A helical minibinder for a DUF6455 domain-containing protein

A tyrosine near the N-terminus marks one end of the binding site on this target, a DUF6455 domain-containing protein from Rhodobacterales. Beyond it lies a mostly helical surface where aliphatic side chains mix with acidic ones. All structures and effects on binding here are a prediction model's presumably reasonable guesses, and none has been measured.

Target sequence: MQSYQKISRHARLVEHMADALGVDLVENLMEGVLTPEELDAAVLSCTGCPNPEGCDHWLETHDDGQAEETPDYCRNAQLFRELRALARD

Starting binder, 69 residues: DEEEEEEELEELRQQIFILLLLLARVVKKFLDDDVDEEEKKKLIKKIIKLFKLIWKAFKKFRKIEKEAQ

Predicted complex (target, then binder):
Amino acid sequence: MQSYQKISRHARLVEHMADALGVDLVENLMEGVLTPEELDAAVLSCTGCPNPEGCDHWLETHDDGQAEETPDYCRNAQLFRELRALARD
Amino acid sequence: DEEEEEEELEELRQQIFILLLLLARVVKKFLDDDVDEEEKKKLIKKIIKLFKLIWKAFKKFRKIEKEAQ
Repeated sequence: MQSYQKISRHARLVEHMADALGVDLVENLMEGVLTPEELDAAVLSCTGCPNPEGCDHWLETHDDGQAEETPDYCRNAQLFRELRALARD
Repeated sequence: DEEEEEEELEELRQQIFILLLLLARVVKKFLDDDVDEEEKKKLIKKIIKLFKLIWKAFKKFRKIEKEAQ
């Protein structure tokens, strides 16, 4: 069982990564493209990140919503690629 | 099976917790003095949807919890 402090940290990282990529998580939830179960899985996957401190720093330099992809180590890279692709269509 | 039910309850708790974190952020944006009326309308729609998702997850949690008794 993951601590809720760790879940909170990684939920923020997932939200900030979405913002950096121009992905609106709540809008995707509203449209049904993203389910609450998938969001939970994404946060849990993020808790296994090999480089959360590097992710924090990367996000600080990509806060304008213009990033095209996640860092190499992001365990949610495929999810974000899919969400970005759907947003362009 | 009691082990699978407890695992599902924990997953629902985490879903609700994460949705509440999102809701808190959207509410904070809604209360910002710099938000114009058109943006407030968009944020209200997001708040309503998040509440509906949280409520749906909570009802499922309660249903499973009652069946486990």

The binder's first helix runs past target Tyr4, Ile7, Asp40 and Glu15, while its second lies against target Asp24, Val26, Leu29 and Met30. Each candidate is made from the incumbent, the best design so far, and compared with it.

Candidate 1 combines Q15H, R25I, K45W and K46L, and its predicted hold on the target is looser. Binder Arg25 and Lys46 had formed salt bridges with target Glu15 and Asp24 respectively, which their hydrophobic replacements cannot do. The binder shifts, with Leu46 resting on target Leu29 and Met30, His15 hydrogen bonding to target Asp40, and Trp45 finding no lasting partner. The lost charge pairs are a plausible cause, though no mutation is tested alone.

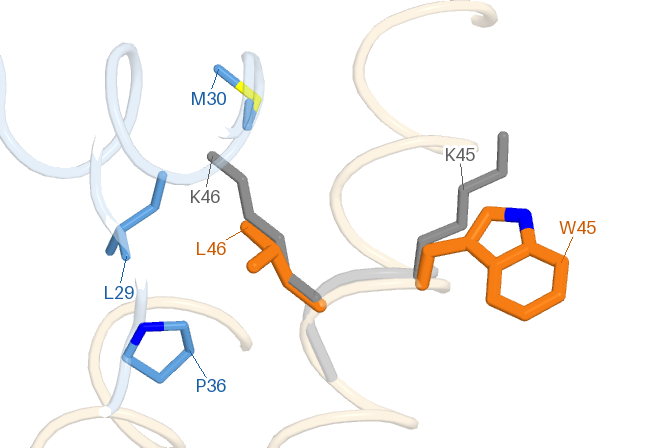
K46L and K45W near target Leu29, Met30 and Pro36, with the old binder laid onto the new pose, old side chains gray, new ones orange and target residues blue. Here and below, any dashes link polar atoms that lie close in one sampled model; the text goes by what most predictions agree on, which may be fewer bonds.

Candidate 2 carries F17I, R25K, K49Y and L50F, and its modelled interface is likely far worse than the incumbent's. On the first helix, Ile17 keeps target Tyr4 and Ile7 but loses Ser8, while Lys25 pairs with target Glu15 and Asp19. On the second, both new rings reach target Leu29. Binder Ile18, Leu19 and Leu53 each give up some packing, but with gains elsewhere, the contacts do not readily explain so large a drop.

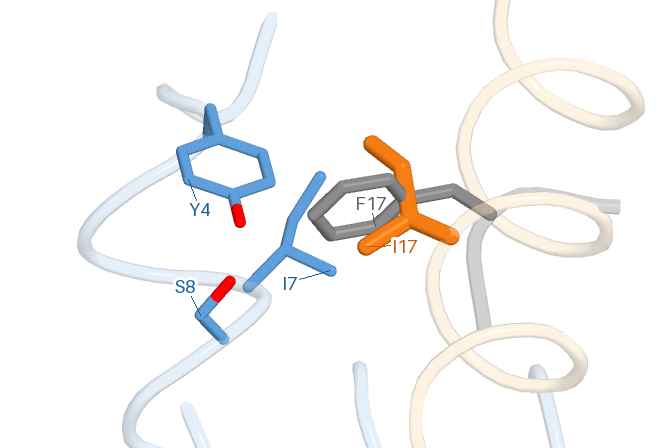
F17I beside target Tyr4, Ile7 and Ser8.

Candidate 3, I18H, seems to hurt predicted binding badly. Binder Ile18 sits midway along the first helix, against target Ile7, Leu39, Asp40 and Val43. Histidine adds a hydrogen bond to that aspartate but loses target Leu39, and binder Leu19 comes off target Pro36. A polar ring probably fits this largely aliphatic patch too poorly for a hydrogen bond to compensate.

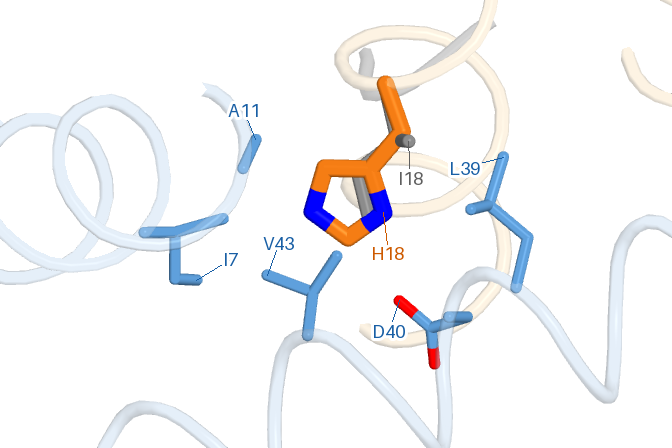
I18H among target Ile7, Ala11, Leu39, Asp40 and Val43.

Candidate 4 is L50G, which our calculations indicate disfavors complex formation. Leu50, on the binder's second helix, covers target Val26, and glycine has no side chain to do so. Binder Leu53 also loses target Pro36. Both the missing hydrophobic surface and glycine's tendency to loosen helices may contribute.

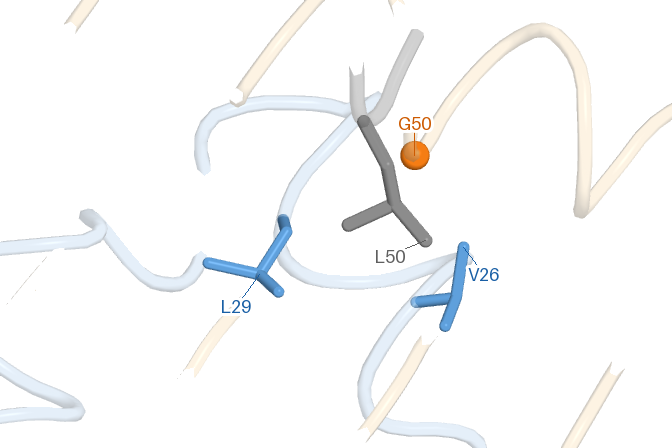
L50G opposite target Val26 and Leu29.

Candidate 5 introduces K46F, and the expected hold on the target is much looser. Binder Lys46 lays its hydrocarbon stem along target Val26 and Met30 and offers its charged tip to Asp24, in a target loop. Phenylalanine is hydrophobic but cannot supply the charge, which may be the problem. The model cannot place this variant with confidence, so its contacts are unknown.

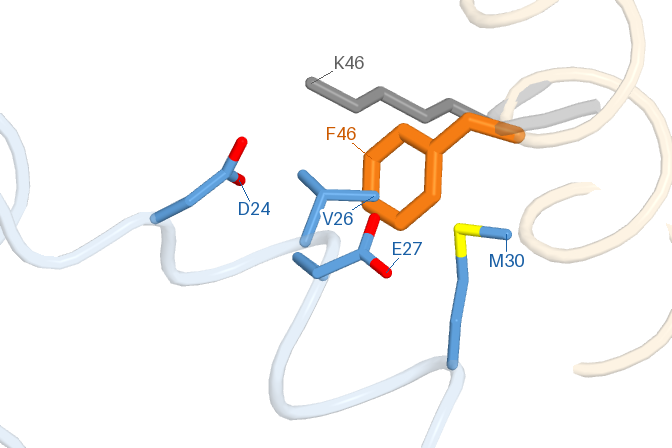
K46F laid onto the earlier design's pose, near target Asp24, Val26, Glu27 and Met30.

Candidate 6, E11N, has a computed interface likely equal to the incumbent's. Binder Glu11 only grazes target Asp40, as does the asparagine. Removing a negative charge near an aspartate could help in principle, but this position appears too peripheral. The starting design remains the incumbent.

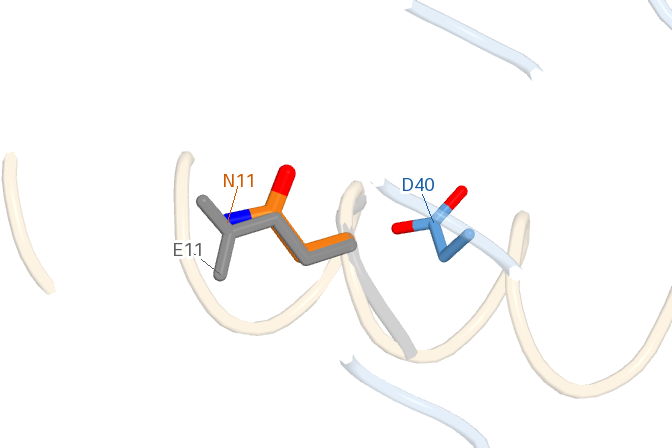
E11N near target Asp40.

Candidate 7, Q14F, seems not to matter for predicted binding. Gln14, on the binder's first helix, only brushes the target, whereas phenylalanine settles against target Ile7, Asp40 and Val43. However, binder Ile18 loses target Ile7 and Asp40, and binder Phe17 loses target Ser8. The ring may simply take over packing from its neighbors, and it is not kept.

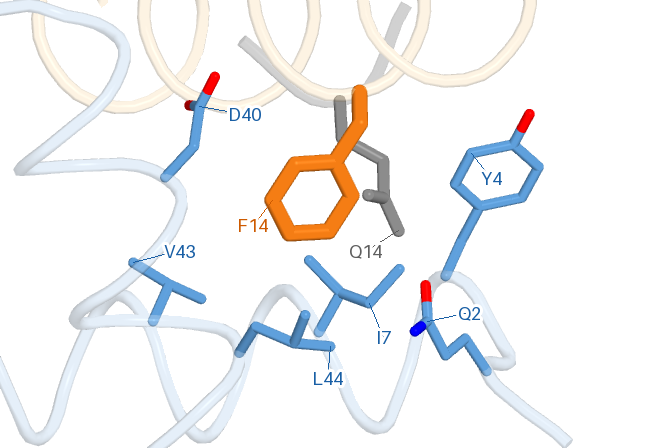
Q14F with target Tyr4, Ile7, Asp40, Val43 and Leu44.

Candidate 8 brings together I18M, R25S, K46R and L50P, which by our calculations strongly disfavor complex formation. No reliable arrangement of the complex emerges. Proline probably disrupts the second helix, and serine cannot reproduce binder Arg25's salt bridge to target Glu15. The more conservative I18M and K46R cannot be judged in this company.

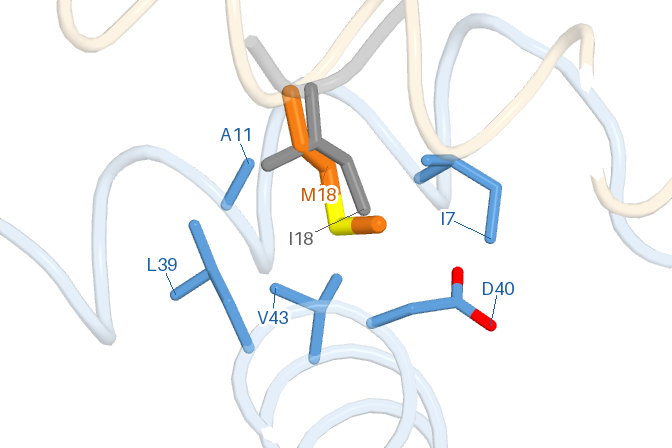
I18M with target Ile7, Ala11, Leu39, Asp40 and Val43.

Candidate 9 makes the mutations E10P, E11A, L22R and L50E, and its predicted grip is far looser. Its placement is too uncertain to read contacts from. Charges replace the leucines that lay against target Glu15 and Val26, and proline removes the glutamate that hydrogen bonded to target Tyr4. A carboxylate facing target Val26, with acidic residues nearby, is one suspect among several.

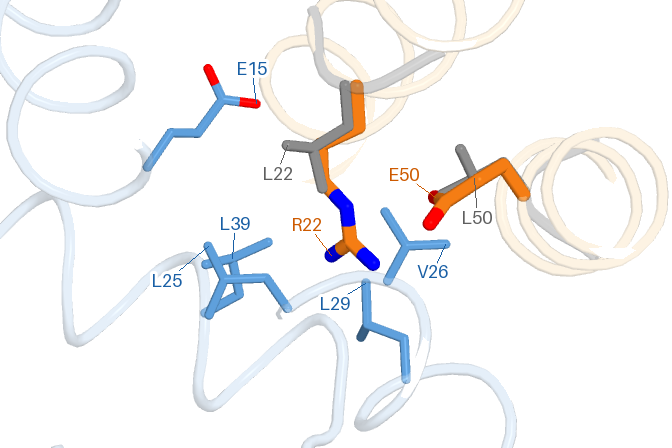
L22R and L50E laid onto the earlier design's pose, near target Glu15, Leu25, Val26, Leu29 and Leu39.

Candidate 10 is Q14R, and its modelled interface is likely better than the incumbent's. Where glutamine made only glancing contact, arginine lies along target Ile7, Asp40 and Leu44 and forms a salt bridge with the aspartate. Binder Arg13 also comes to rest on target Tyr4, and no neighboring contact is lost. A long, flexible side chain with a polar tip appears to suit this mixed surface. Q14R is carried forward.

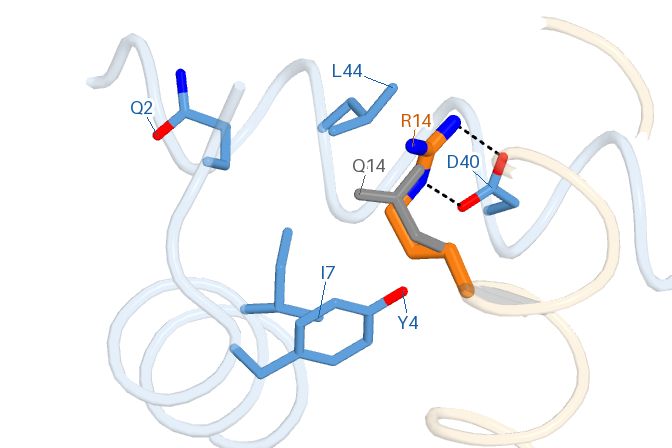
Q14R with target Gln2, Tyr4, Ile7, Asp40 and Leu44.

Candidate 11 adds F17H, L21M, K49F and A68L, which together seem to help predicted binding. Binder His17 stays against target Tyr4 and hydrogen bonds to Ser8. Met21 reaches target Ala11 and Arg12 as well as Ser8, the leucine's only partner. Phe49 covers target Leu29 and Met30, where lysine met just the methionine, and Leu68 has no persistent target contact. Binder Ile18 and Leu53 lose some packing, but the new hydrogen bond and wider coverage plausibly outweigh that. No single mutation can take the credit, and all four enter the incumbent.

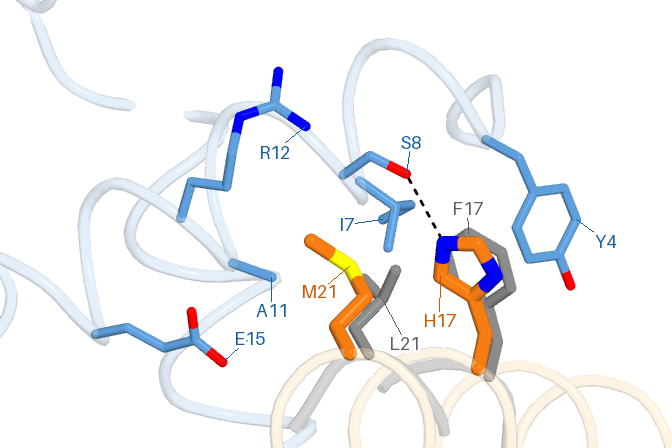
F17H and L21M along target Tyr4, Ser8, Ala11 and Arg12.

Candidate 12, K45R, is neutral toward complex formation in our calculations. At this second-helix position, lysine and arginine alike only skim target Met30. Neither charge nor contact changes, and the incumbent stands.

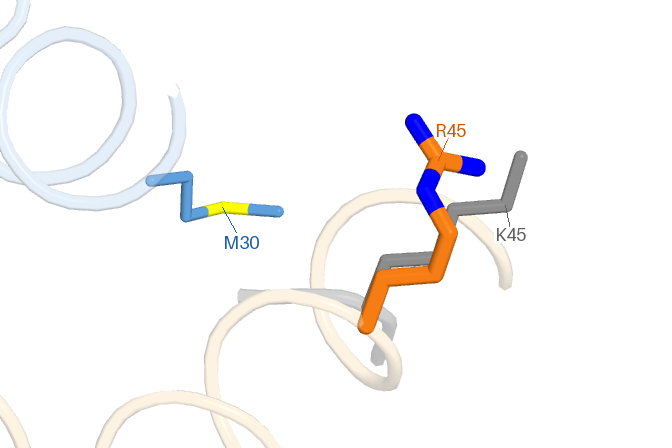
K45R near target Met30.

Candidate 13 carries K46Y, and the computed hold on the target is much looser. Tyrosine looks well accommodated, hydrogen bonding to target Asp24 and Glu27 and lying against Val26 and Met30. What it lacks is lysine's salt bridge to target Asp24. Taken with K46F, this suggests that neither packing nor neutral hydrogen bonds can stand in for the positive charge.

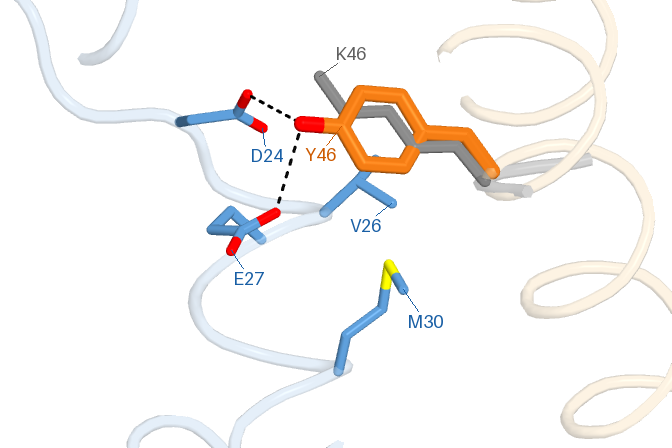
K46Y with target Asp24, Val26, Glu27 and Met30.

Candidate 14 combines R13Y, V26N, K46E and L53Y, for a predicted interface likely far worse than the incumbent's. Binder Tyr13 and Tyr53 keep their predecessors' contacts with target Tyr4 and Pro36, and binder position 26 still hardly reaches the target. Glu46, however, puts a negative charge beside target Asp24. Binder Lys42 picks up a salt bridge to that aspartate, but the charge reversal remains the likeliest cause among the four mutations.

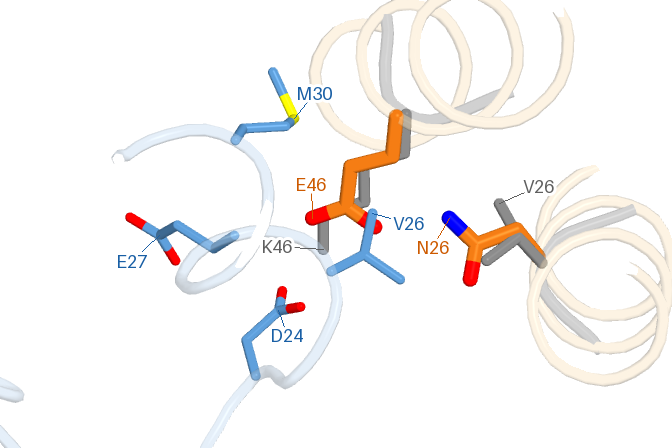
Binder K46E and V26N near target Asp24, Val26, Glu27 and Met30.

Candidate 15, L50M, seems to make no difference to modelled binding. Methionine covers target Val26 as leucine does, and extra packing by binder Ile18, Leu19 and Arg25 brings no clear benefit. Set beside L50G, this suggests that the position needs a hydrophobic, helix-friendly side chain of about this size. Leucine stays.

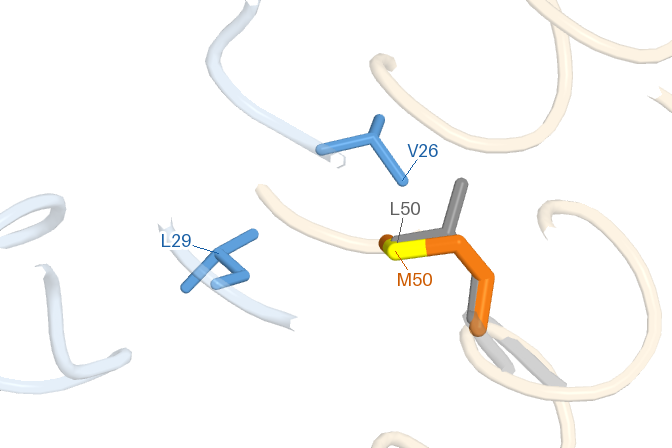
L50M opposite target Val26 and Leu29.

Candidate 16 is E67K, which our calculations find neutral toward complex formation. The position lies near the binder's C-terminus, where neither residue engages the target steadily. That probably explains why even a charge reversal goes unnoticed, and the mutation is not adopted.

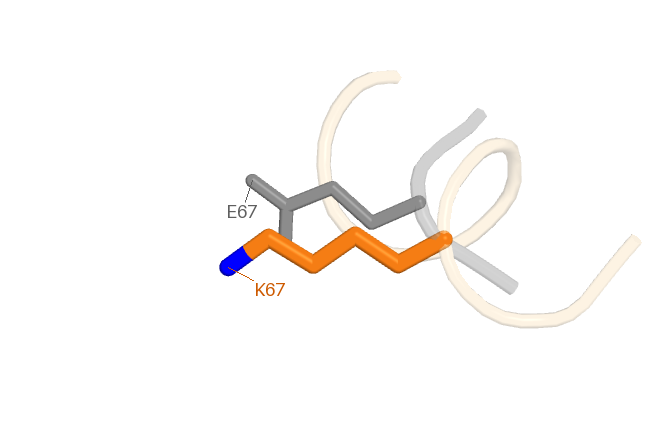
E67K on the binder, with no target residue close enough to draw.

Candidate 17 introduces R14Y, and the predicted hold is neither tighter nor looser. Tyrosine gives up the salt bridge to target Asp40 and the packing against Leu44, but keeps target Tyr4 and Ile7 and hydrogen bonds to the backbone of Gln2. Meanwhile binder Gln15 hydrogen bonds to target Asp40, and binder Ile18 regains target Ile7. These gains appear to offset the losses, so a charge at position 14 looks replaceable. The incumbent keeps arginine.

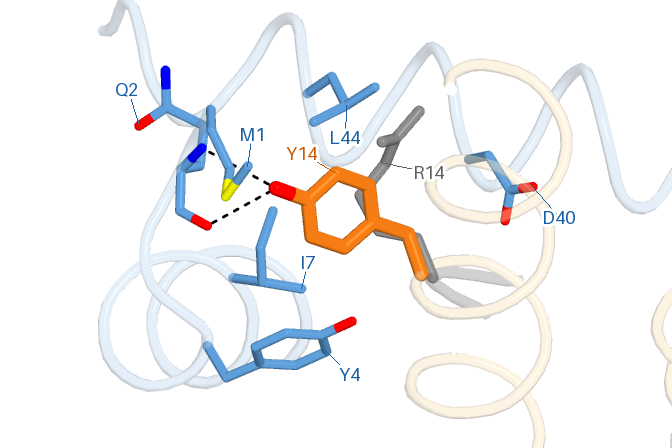
R14Y with target Gln2, Tyr4, Ile7, Asp40 and Leu44.

Candidate 18 carries H17A, M21H, K46V and F49K, and its computed interface is likely far worse than the incumbent's. The model finds no trustworthy placement for it. Alanine cannot make histidine's hydrogen bond to target Ser8, valine cannot pair with target Asp24, and binder positions 21 and 49 turn polar. Losing Lys46 might be enough, judging by the single mutations there, but the effects cannot be separated.

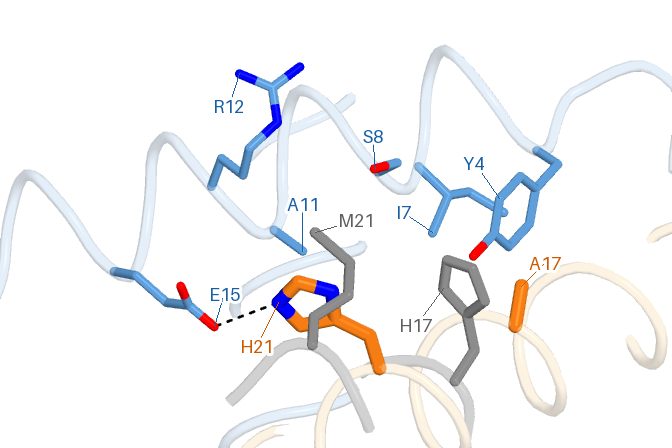
M21H and H17A along target Tyr4, Ser8, Ala11 and Arg12.

Candidate 19, R25K, seems not to matter for predicted binding. Lysine preserves arginine's salt bridges from the first helix to target Glu15 and Asp19, and leans on the glutamate as binder Leu22 lets go of it. Either positive side chain apparently serves this acidic pair, and arginine is retained.

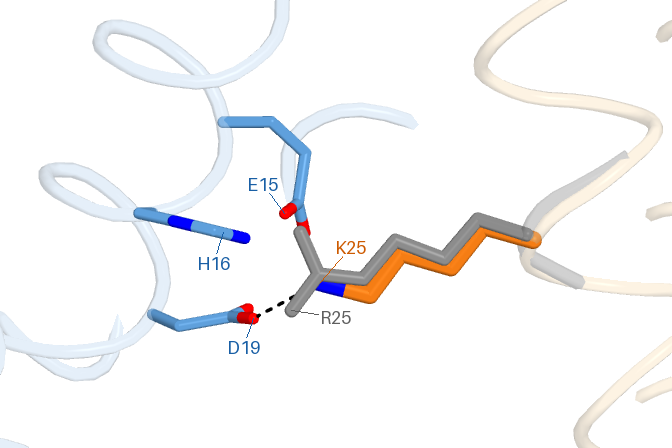
R25K facing target Glu15, His16 and Asp19.

The best design overall is candidate 11, which differs from the start by Q14R, F17H, L21M, K49F and A68L. It is predicted to bind better than the starting design, and its interface is modelled with confidence.

Final binder sequence: DEEEEEEELEELRRQIHILLMLLARVVKKFLDDDVDEEEKKKLIKKIIFLFKLIWKAFKKFRKIEKELQ

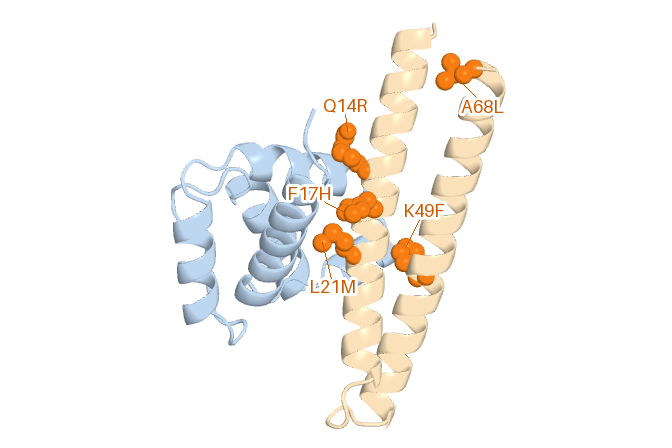
The whole final complex, with the target pale blue, the binder pale orange and the side chains that differ from the start as orange spheres.

Against this target, the predictions favor hydrophobic packing flanked by positive charges that meet the acidic residues. The clearest preferences are binder Lys46, paired with target Asp24, and binder Ile18, seated against target Leu39 and Val43. Binder position 50 does equally well with leucine or methionine over target Val26, as does position 25 with arginine or lysine opposite target Glu15 and Asp19.

Near target Tyr4 and Ile7, the predictions favor a large side chain with a polar tip at binder position 14: arginine improves on glutamine, and tyrosine matches arginine in the later design. Binder His17, Met21 and Phe49 are favored as part of a group, supplying a hydrogen bond to target Ser8 and packing against target Ala11, Arg12, Leu29 and Met30. The single mutations tried at peripheral binder positions 11, 45 and 67 change little.

The predictions argue against trading away the positive charge at binder position 46, placing a polar ring at 18 or removing the side chain at 50. Prolines within the helices and acidic side chains facing the region around target Asp24 also look best avoided, although that evidence comes only from combined mutations.